Target, the putative HNH nuclease YajD from Bacillota: MNKKLYNYIITGDVDKFYNDRIWRKKRRYIIERDNKECQKCKRKGGYSKATCVHHKKHLKEYPLLALDDDNLESLCDTCHNEEHPEKLIKNTKEKFTTEERWE

Starting binder, a nanobody (VHH): QVQLQESGGGLVQPGGSLRLSCAASGSGFSDYWIGWYRQPPGKQREWVATIDDDGDANYADSVKGRFAISRDNAKNTVYLQMNDLKPEDTAVYYCNAFSKYDRSWGQGTQVTVSS

Modelled complex:
């Protein structure tokens, strides 16, 4: 059923995955599940509005978990950037390995 | 939990053919998706082909029509038939097996297409 989306991840078709109706519906569901708030901020006792849905295990390495609810959580931009340290260490990480973060 | 062993690489002239094999040991082979990746000299590893647990295959545009992936679950083996080889196909070829939570890589086999 969801093999189309898994294959988008495997082939590197990032835009097709994130634009697919199935992903957009799942994203909306996860945001509502998480009460539209960043789950990392909530665990710290704070509040931020959710702006994205994060894959806990990276898509490129675990494509078959792309739509699993337990692999997804809502984050704000700040917490999302913390989960993608490759942006923060891009100047050094590009010499070691580069796996584009996948939203 | 699978361990993978590639074989079948070598030196071939342009226009020639090779068949790569990826033999798996361990349990659950039929549940895995199997892929071939390659790393050309001085370049990043790139995806070549994947065959899923139902036997459905997908290919990178650069190899469509020239390469064919197949699996034999009775032998725990995946094959990559490479036809009409070109110098740009020169690379170390890796097989990879994955499921939801598990991913294993082979050690790689060298394919060299000399002009």
């Amino acid at each position: 059923m969801n093999k189309k989306l898994y294959n988008y991840i495997i082939t590197g078709d990032v835009d097709k995955f994130y634009n697919d109706r199935i992903w957009r519906k799942k994203r909306r569901y996860i945001i509502e599940r998480d009460n539209k708030e960043c789950q990392k901020c909530k665990r710290k006792g704070g509040y931020s509005k959710a702006t994205c849905v994060h894959h806990k295990k990276h898509l490129k390495e675990y494509p078959l978990l792309a739509l699993d609810d337990d692999n997804l959580e809502s984050l704000c931009d700040t917490c999302h950037n913390e989960e993608h340290p490759e942006k923060l260490i891009k100047n050094t990480k590009e010499k070691f390995t580069t796996e584009e973060r996948w939203e | 939990q699978v361990q993978l062993q590639e074989s079948g690489g070598g030196l071939v002239q342009p226009g020639g053919s090779l068949r790569l094999s990826c033999a798996a040991s361990g349990s659950g082979f039929s549940d895995y998706w199997i892929g071939w990746y390659r790393q050309p000299p001085g370049k990043q590893r790139e995806w070549v082909a994947t065959i899923d647990d139902d036997g459905d295959a997908n290919y990178a545009d650069s190899v469509k029509g020239r390469f064919a992936i197949s699996r034999d679950n009775a032998k725990n083996t995946v094959y990559l038939q490479m036809n009409d080889l070109k110098p740009e196909d020169t690379a170390v070829y890796y097989c990879n097996a994955f499921s939801k939570y598990d991913r294993s890589w082979g050690q790689g086999t060298q394919v060299t297409v000399s002009s």

The site comprises target residues K3, Y6, N7, I10 and T11 in helices and M1, K57, E61, Y62, P63, L64, L65 and D68 in loops. All structures and binding changes described here are computational predictions, not observations. Numbering runs sequentially along each chain, not by an antibody scheme, and residues belong to the binder unless marked as the target's.

In the starting design, the first current lead, W33, W47 and F98 cover a largely hydrophobic patch around target I10 and L64. D52, D53 and D54 form salt bridges with target K3, while K100, Y101 and R103 of CDR3 engage the target's loop residues.

## Variant 1

N58V+S99G ranks far lower than the current lead. N58 in CDR2 only grazes target N7, and S99 in CDR3 only grazes target L64, yet the variant has no reliable binding pose. Such light contacts do not explain the result.

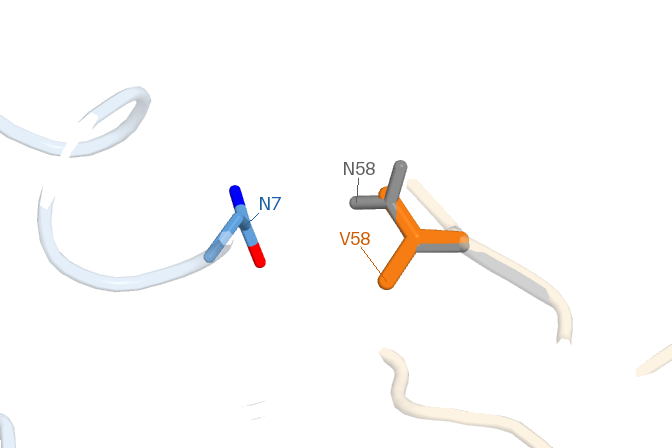
N58V near target N7, overlaid on the earlier pose, with the old side chain gray, the new one orange and target residues blue. The close-ups each come from a single predicted structure, whose polar contacts are dashed; the text goes by what most predictions agree on, which may be fewer bonds.

## Variant 2

With N58S+Y101F, predicted binding is greatly reduced. Serine shortens the side chain near target N7, and phenylalanine removes the hydroxyl from the CDR3 ring that rests on target L65. Both changes are modest, but the model cannot place the binder with confidence.

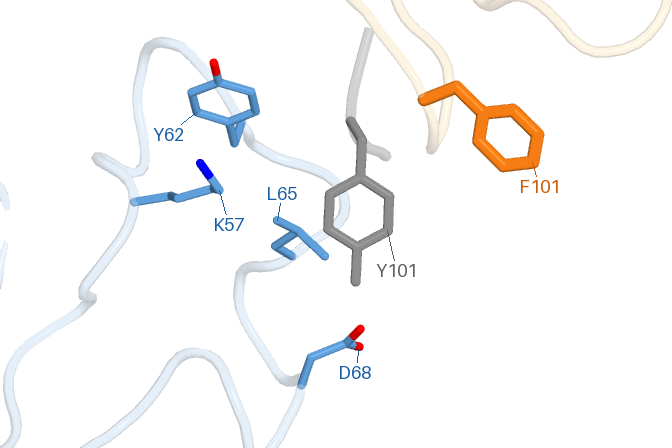
Y101F overlaid on the earlier pose, with target K57, Y62, L65 and D68.

## Variant 3

D52E+N58Q is predicted to be highly damaging. Each replacement keeps its functional group and adds a methylene. D52 lies against target K3 and pairs with its charge, so the extra length may fit poorly, but no dependable pose is available to show this.

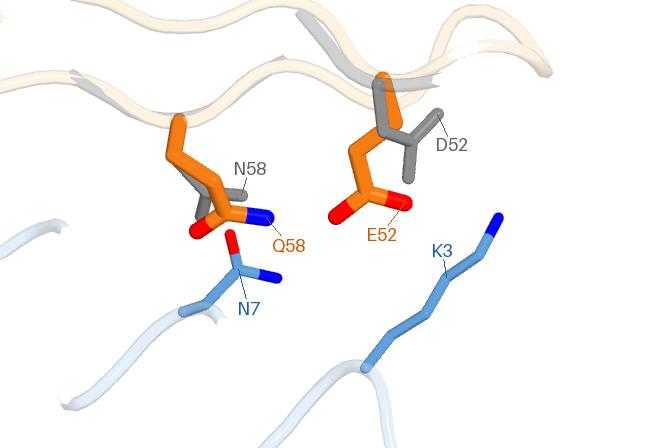
D52E+N58Q overlaid on the earlier pose, with target K3 and N7.

## Variant 4

I34M+S99G ranks far below the current lead. I34 in CDR1 has no stable contact with the target, and S99 only brushes target L64. Both variants containing S99G lack a reliable pose, possibly because glycine loosens CDR3, although each carries a second replacement.

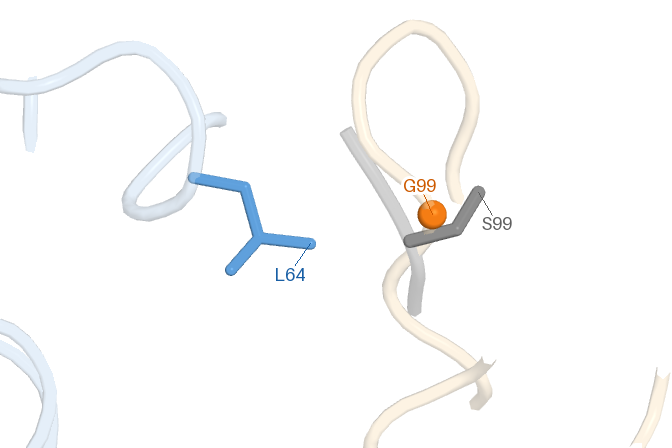
S99G beside target L64.

## Variant 5

Predicted binding falls sharply with D53G+R103Y. Glycine removes a CDR2 salt bridge to target K3, and tyrosine replaces the CDR3 arginine that hydrogen-bonds to the backbone of target K60 and E61. Either loss could account for the uncertain placement of the binder.

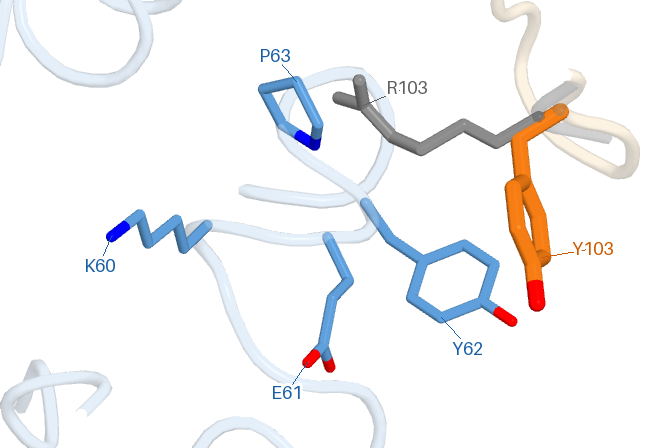
R103Y overlaid on the earlier pose, with target K60, E61, Y62 and P63.

## Variant 6

D53T+N58D also ranks far lower. Threonine cannot keep the salt bridge from position 53 to target K3, and aspartate puts a charge near target N7. No convincing pose emerges, so the two effects remain unresolved.

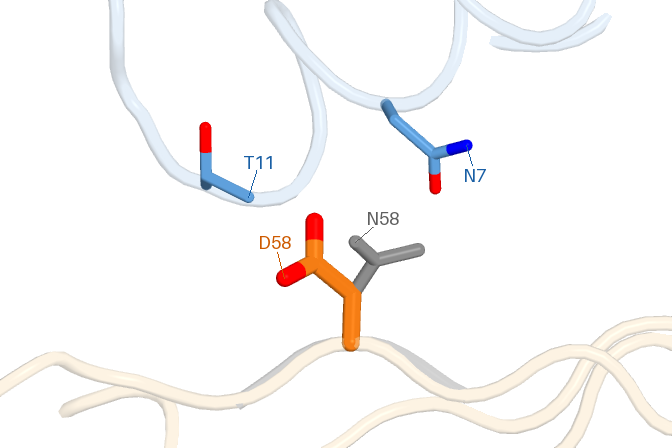
N58D overlaid on the earlier pose, with target N7 and T11.

## Variant 7

F98Y+Y101F is predicted to be strongly damaging. F98 in CDR3 sits against target I10, P63 and L64, where an added hydroxyl might be buried without a partner. However, the ring on target L65 loses its hydroxyl at the same time, and the pose is too uncertain to distinguish these causes.

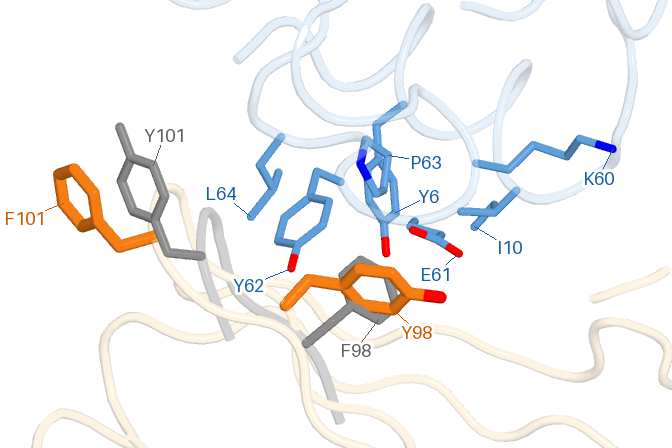
F98Y+Y101F with target Y6, I10 and K60 through L64.

## Variant 8

For N58D+K100R, predicted binding is much reduced. K100 lays its chain along target L64 and L65 and forms a salt bridge with target D68. Arginine keeps the charge, but its broader tip may fit less well. No reliable pose results, and N58D near target N7 could equally be responsible.

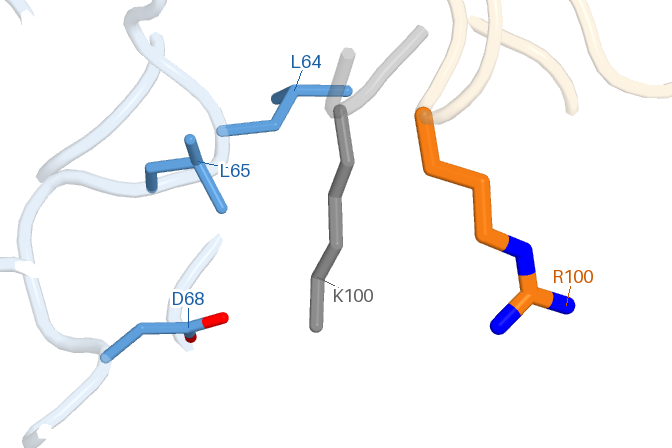
K100R overlaid on the earlier pose, with target L64, L65 and D68.

## Variant 9

W33F+N58G ranks well below the current lead, by a large margin. W33 in CDR1 spans target K3, Y6, I10 and L64. Phenylalanine offers less surface, and glycine removes the side chain near target N7. Poorer packing is a plausible reason why no pose is well defined.

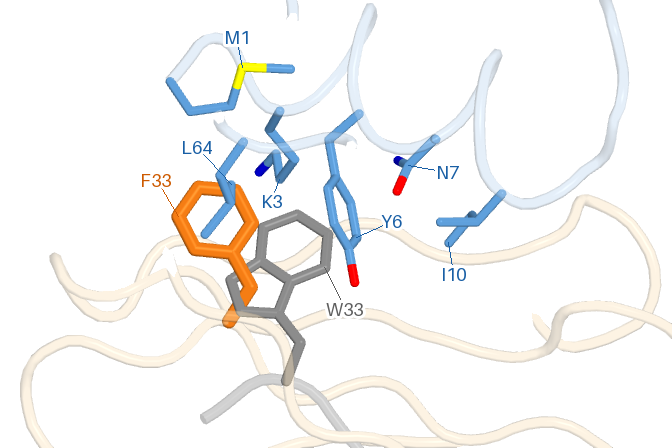
W33F with target M1, K3, Y6, N7, I10 and L64.

## Variant 10

The pair T50P+D52T is predicted to be very damaging. T50 in CDR2 makes only slight contact with target I10, but proline removes a backbone NH and could distort the strand. Threonine at 52 gives up a salt bridge to target K3. The variant lacks a credible pose, and neither replacement is isolated.

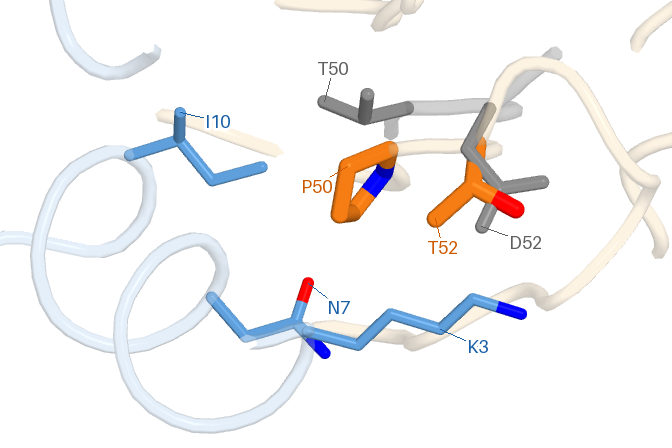
T50P+D52T with target K3, N7 and I10.

## Variant 11

K100R+Y101V greatly reduces predicted binding. Both original residues lie on target L65, and K100 also reaches target L64 and D68. A bulkier cation beside a much smaller side chain may disrupt this shared surface, which would fit the absence of a reliable pose.

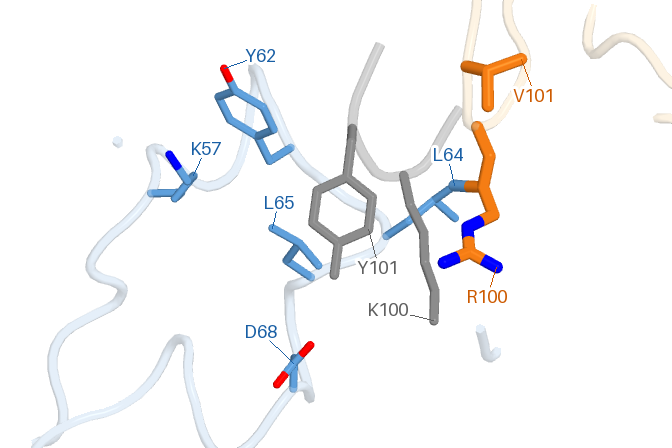
K100R+Y101V with target K57, Y62, L64, L65 and D68.

## Variant 12

W33L+N58Y ranks far lower. Leucine cannot match the indole's coverage of target K3, Y6, I10 and L64, while tyrosine adds a ring near target N7. The binder's position is again uncertain. Both smaller residues at 33 accompany large drops, suggesting a need for tryptophan, though position 58 changes in each case.

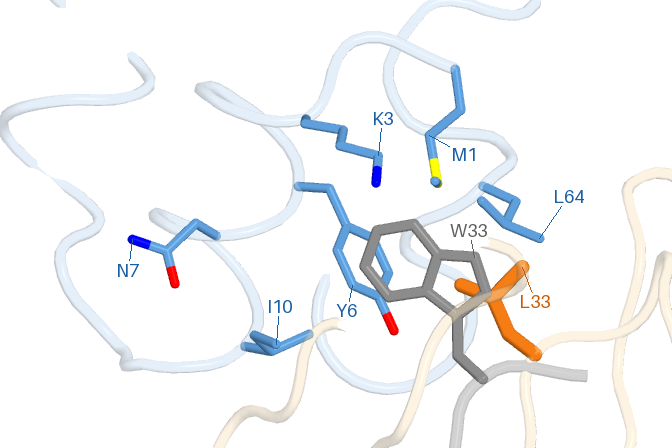
W33L with target M1, K3, Y6, N7, I10 and L64.

## Variant 13

I34V+D56T ranks higher and becomes the current lead. Neither position has a stable target contact before or after, so direct contacts do not explain the gain. Valine trims a residue next to W33, and threonine removes a negative charge from the acidic CDR2. Either might act indirectly on how the loops sit. In this lead, N58 hydrogen-bonds to target N7.

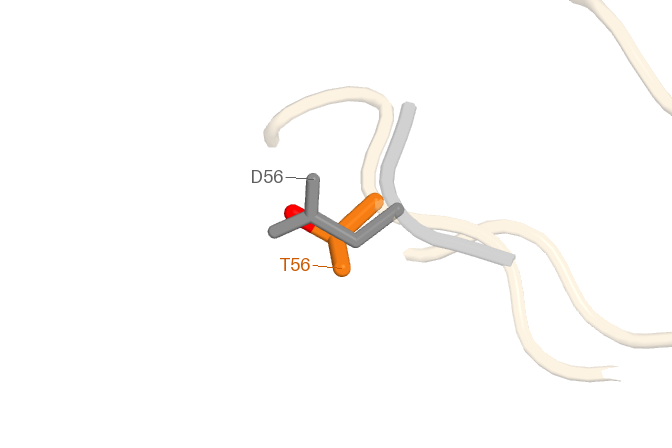
D56T, with no target residue close enough to be drawn.

## Variant 14

With D52T+N58F, predicted binding is improved, and both replacements are carried forward alongside I34V+D56T. T52 loses the salt bridge and retains only a glancing contact with target K3. F58 exchanges the hydrogen bond to target N7 for packing against target K3, Y6 and N7, a stretch of helix whose aromatic and aliphatic surfaces plausibly suit a flat ring.

The surrounding contacts also shift. T50 gains packing and a hydrogen bond with target Y6. W33 reaches target M1 but leaves target K3 and I10, and W47 leaves target T11. The new packing may outweigh these losses, although the gain belongs to the pair. The result also shows that the D52 salt bridge is dispensable in this background.

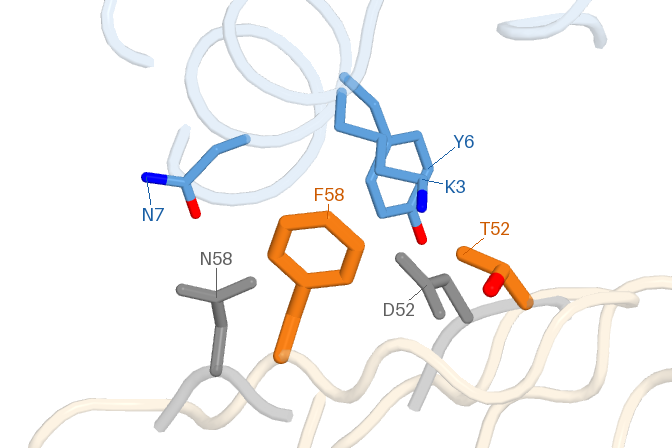
N58F+D52T with target K3, Y6 and N7.

## Variant 15

T56I+F98R is predicted to be severely damaging. In the current lead, T56 lies against target K3 and hydrogen-bonds to it, which an isoleucine side chain cannot do. F98 contacts target Y6, P63 and L64, a largely nonpolar setting that probably disfavors arginine's charge. No trustworthy pose remains, and either change could be the cause.

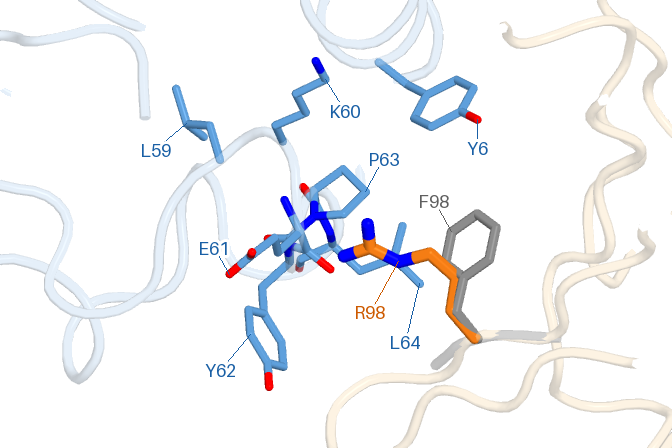
F98R overlaid on the earlier pose, with target Y6 and L59 through L64.

## Variant 16

T50D+Y101R ranks lower than the current lead. D50 preserves both the hydrogen bond and the packing with target Y6. R101, in contrast, has no stable target contact, whereas Y101 lies against target K57 and L65. R103 also loses its packing on target E61. The contacts point to position 101, where arginine may be repelled by target K57, but a cost from the new charge at 50 cannot be excluded.

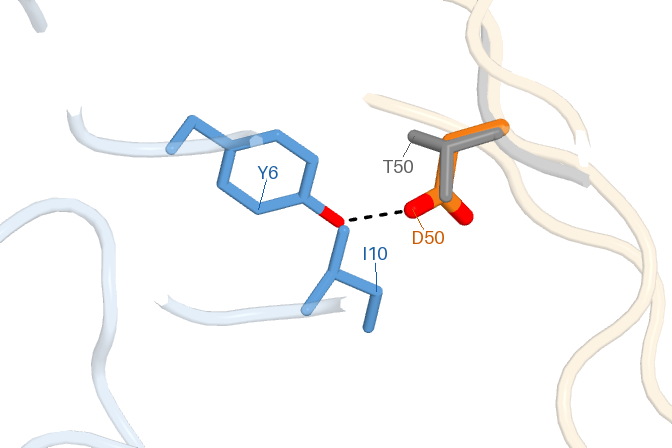
T50D with target Y6 and I10.

## The resulting design

The best design is variant 14, which carries I34V+D52T+D56T+N58F: QVQLQESGGGLVQPGGSLRLSCAASGSGFSDYWVGWYRQPPGKQREWVATITDDGTAFYADSVKGRFAISRDNAKNTVYLQMNDLKPEDTAVYYCNAFSKYDRSWGQGTQVTVSS

It ranks far higher than the starting design, and its interface is predicted with moderate confidence.

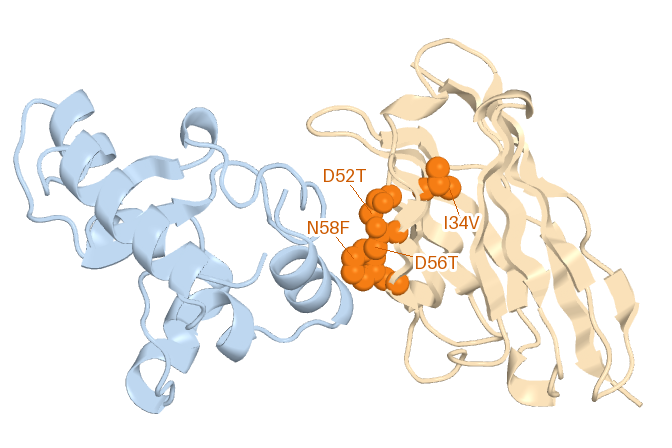
The whole final complex, with the target pale blue, the binder pale orange and side chains that differ from the start as orange spheres.

## What the predictions favor

On the target's helical side, the predictions favor large aromatic side chains: W33 against target M1, Y6 and L64, F58 against target K3, Y6 and N7, and framework W47 on target I10. Small polar residues complete this surface, with T50 hydrogen-bonding to target Y6 and T56 to target K3. D54 supplies a salt bridge to target K3, and the preferred design has threonine in place of aspartate at 52 and 56.

On the loop side, they favor the original CDR3. F98 provides a nonpolar ring for target Y6, P63 and L64, K100 combines packing on target L64 and L65 with a charge for target D68, Y101 covers target K57 and L65, and R103 hydrogen-bonds to the backbone of target E61.

The changes to avoid are smaller residues at 33, proline at 50, glycine at 99, added polarity at 98, loss of the hydroxyl at 56, and replacement of D53, K100, Y101 or R103. Every replacement is evaluated as part of a pair, so these preferences for individual positions remain inferences.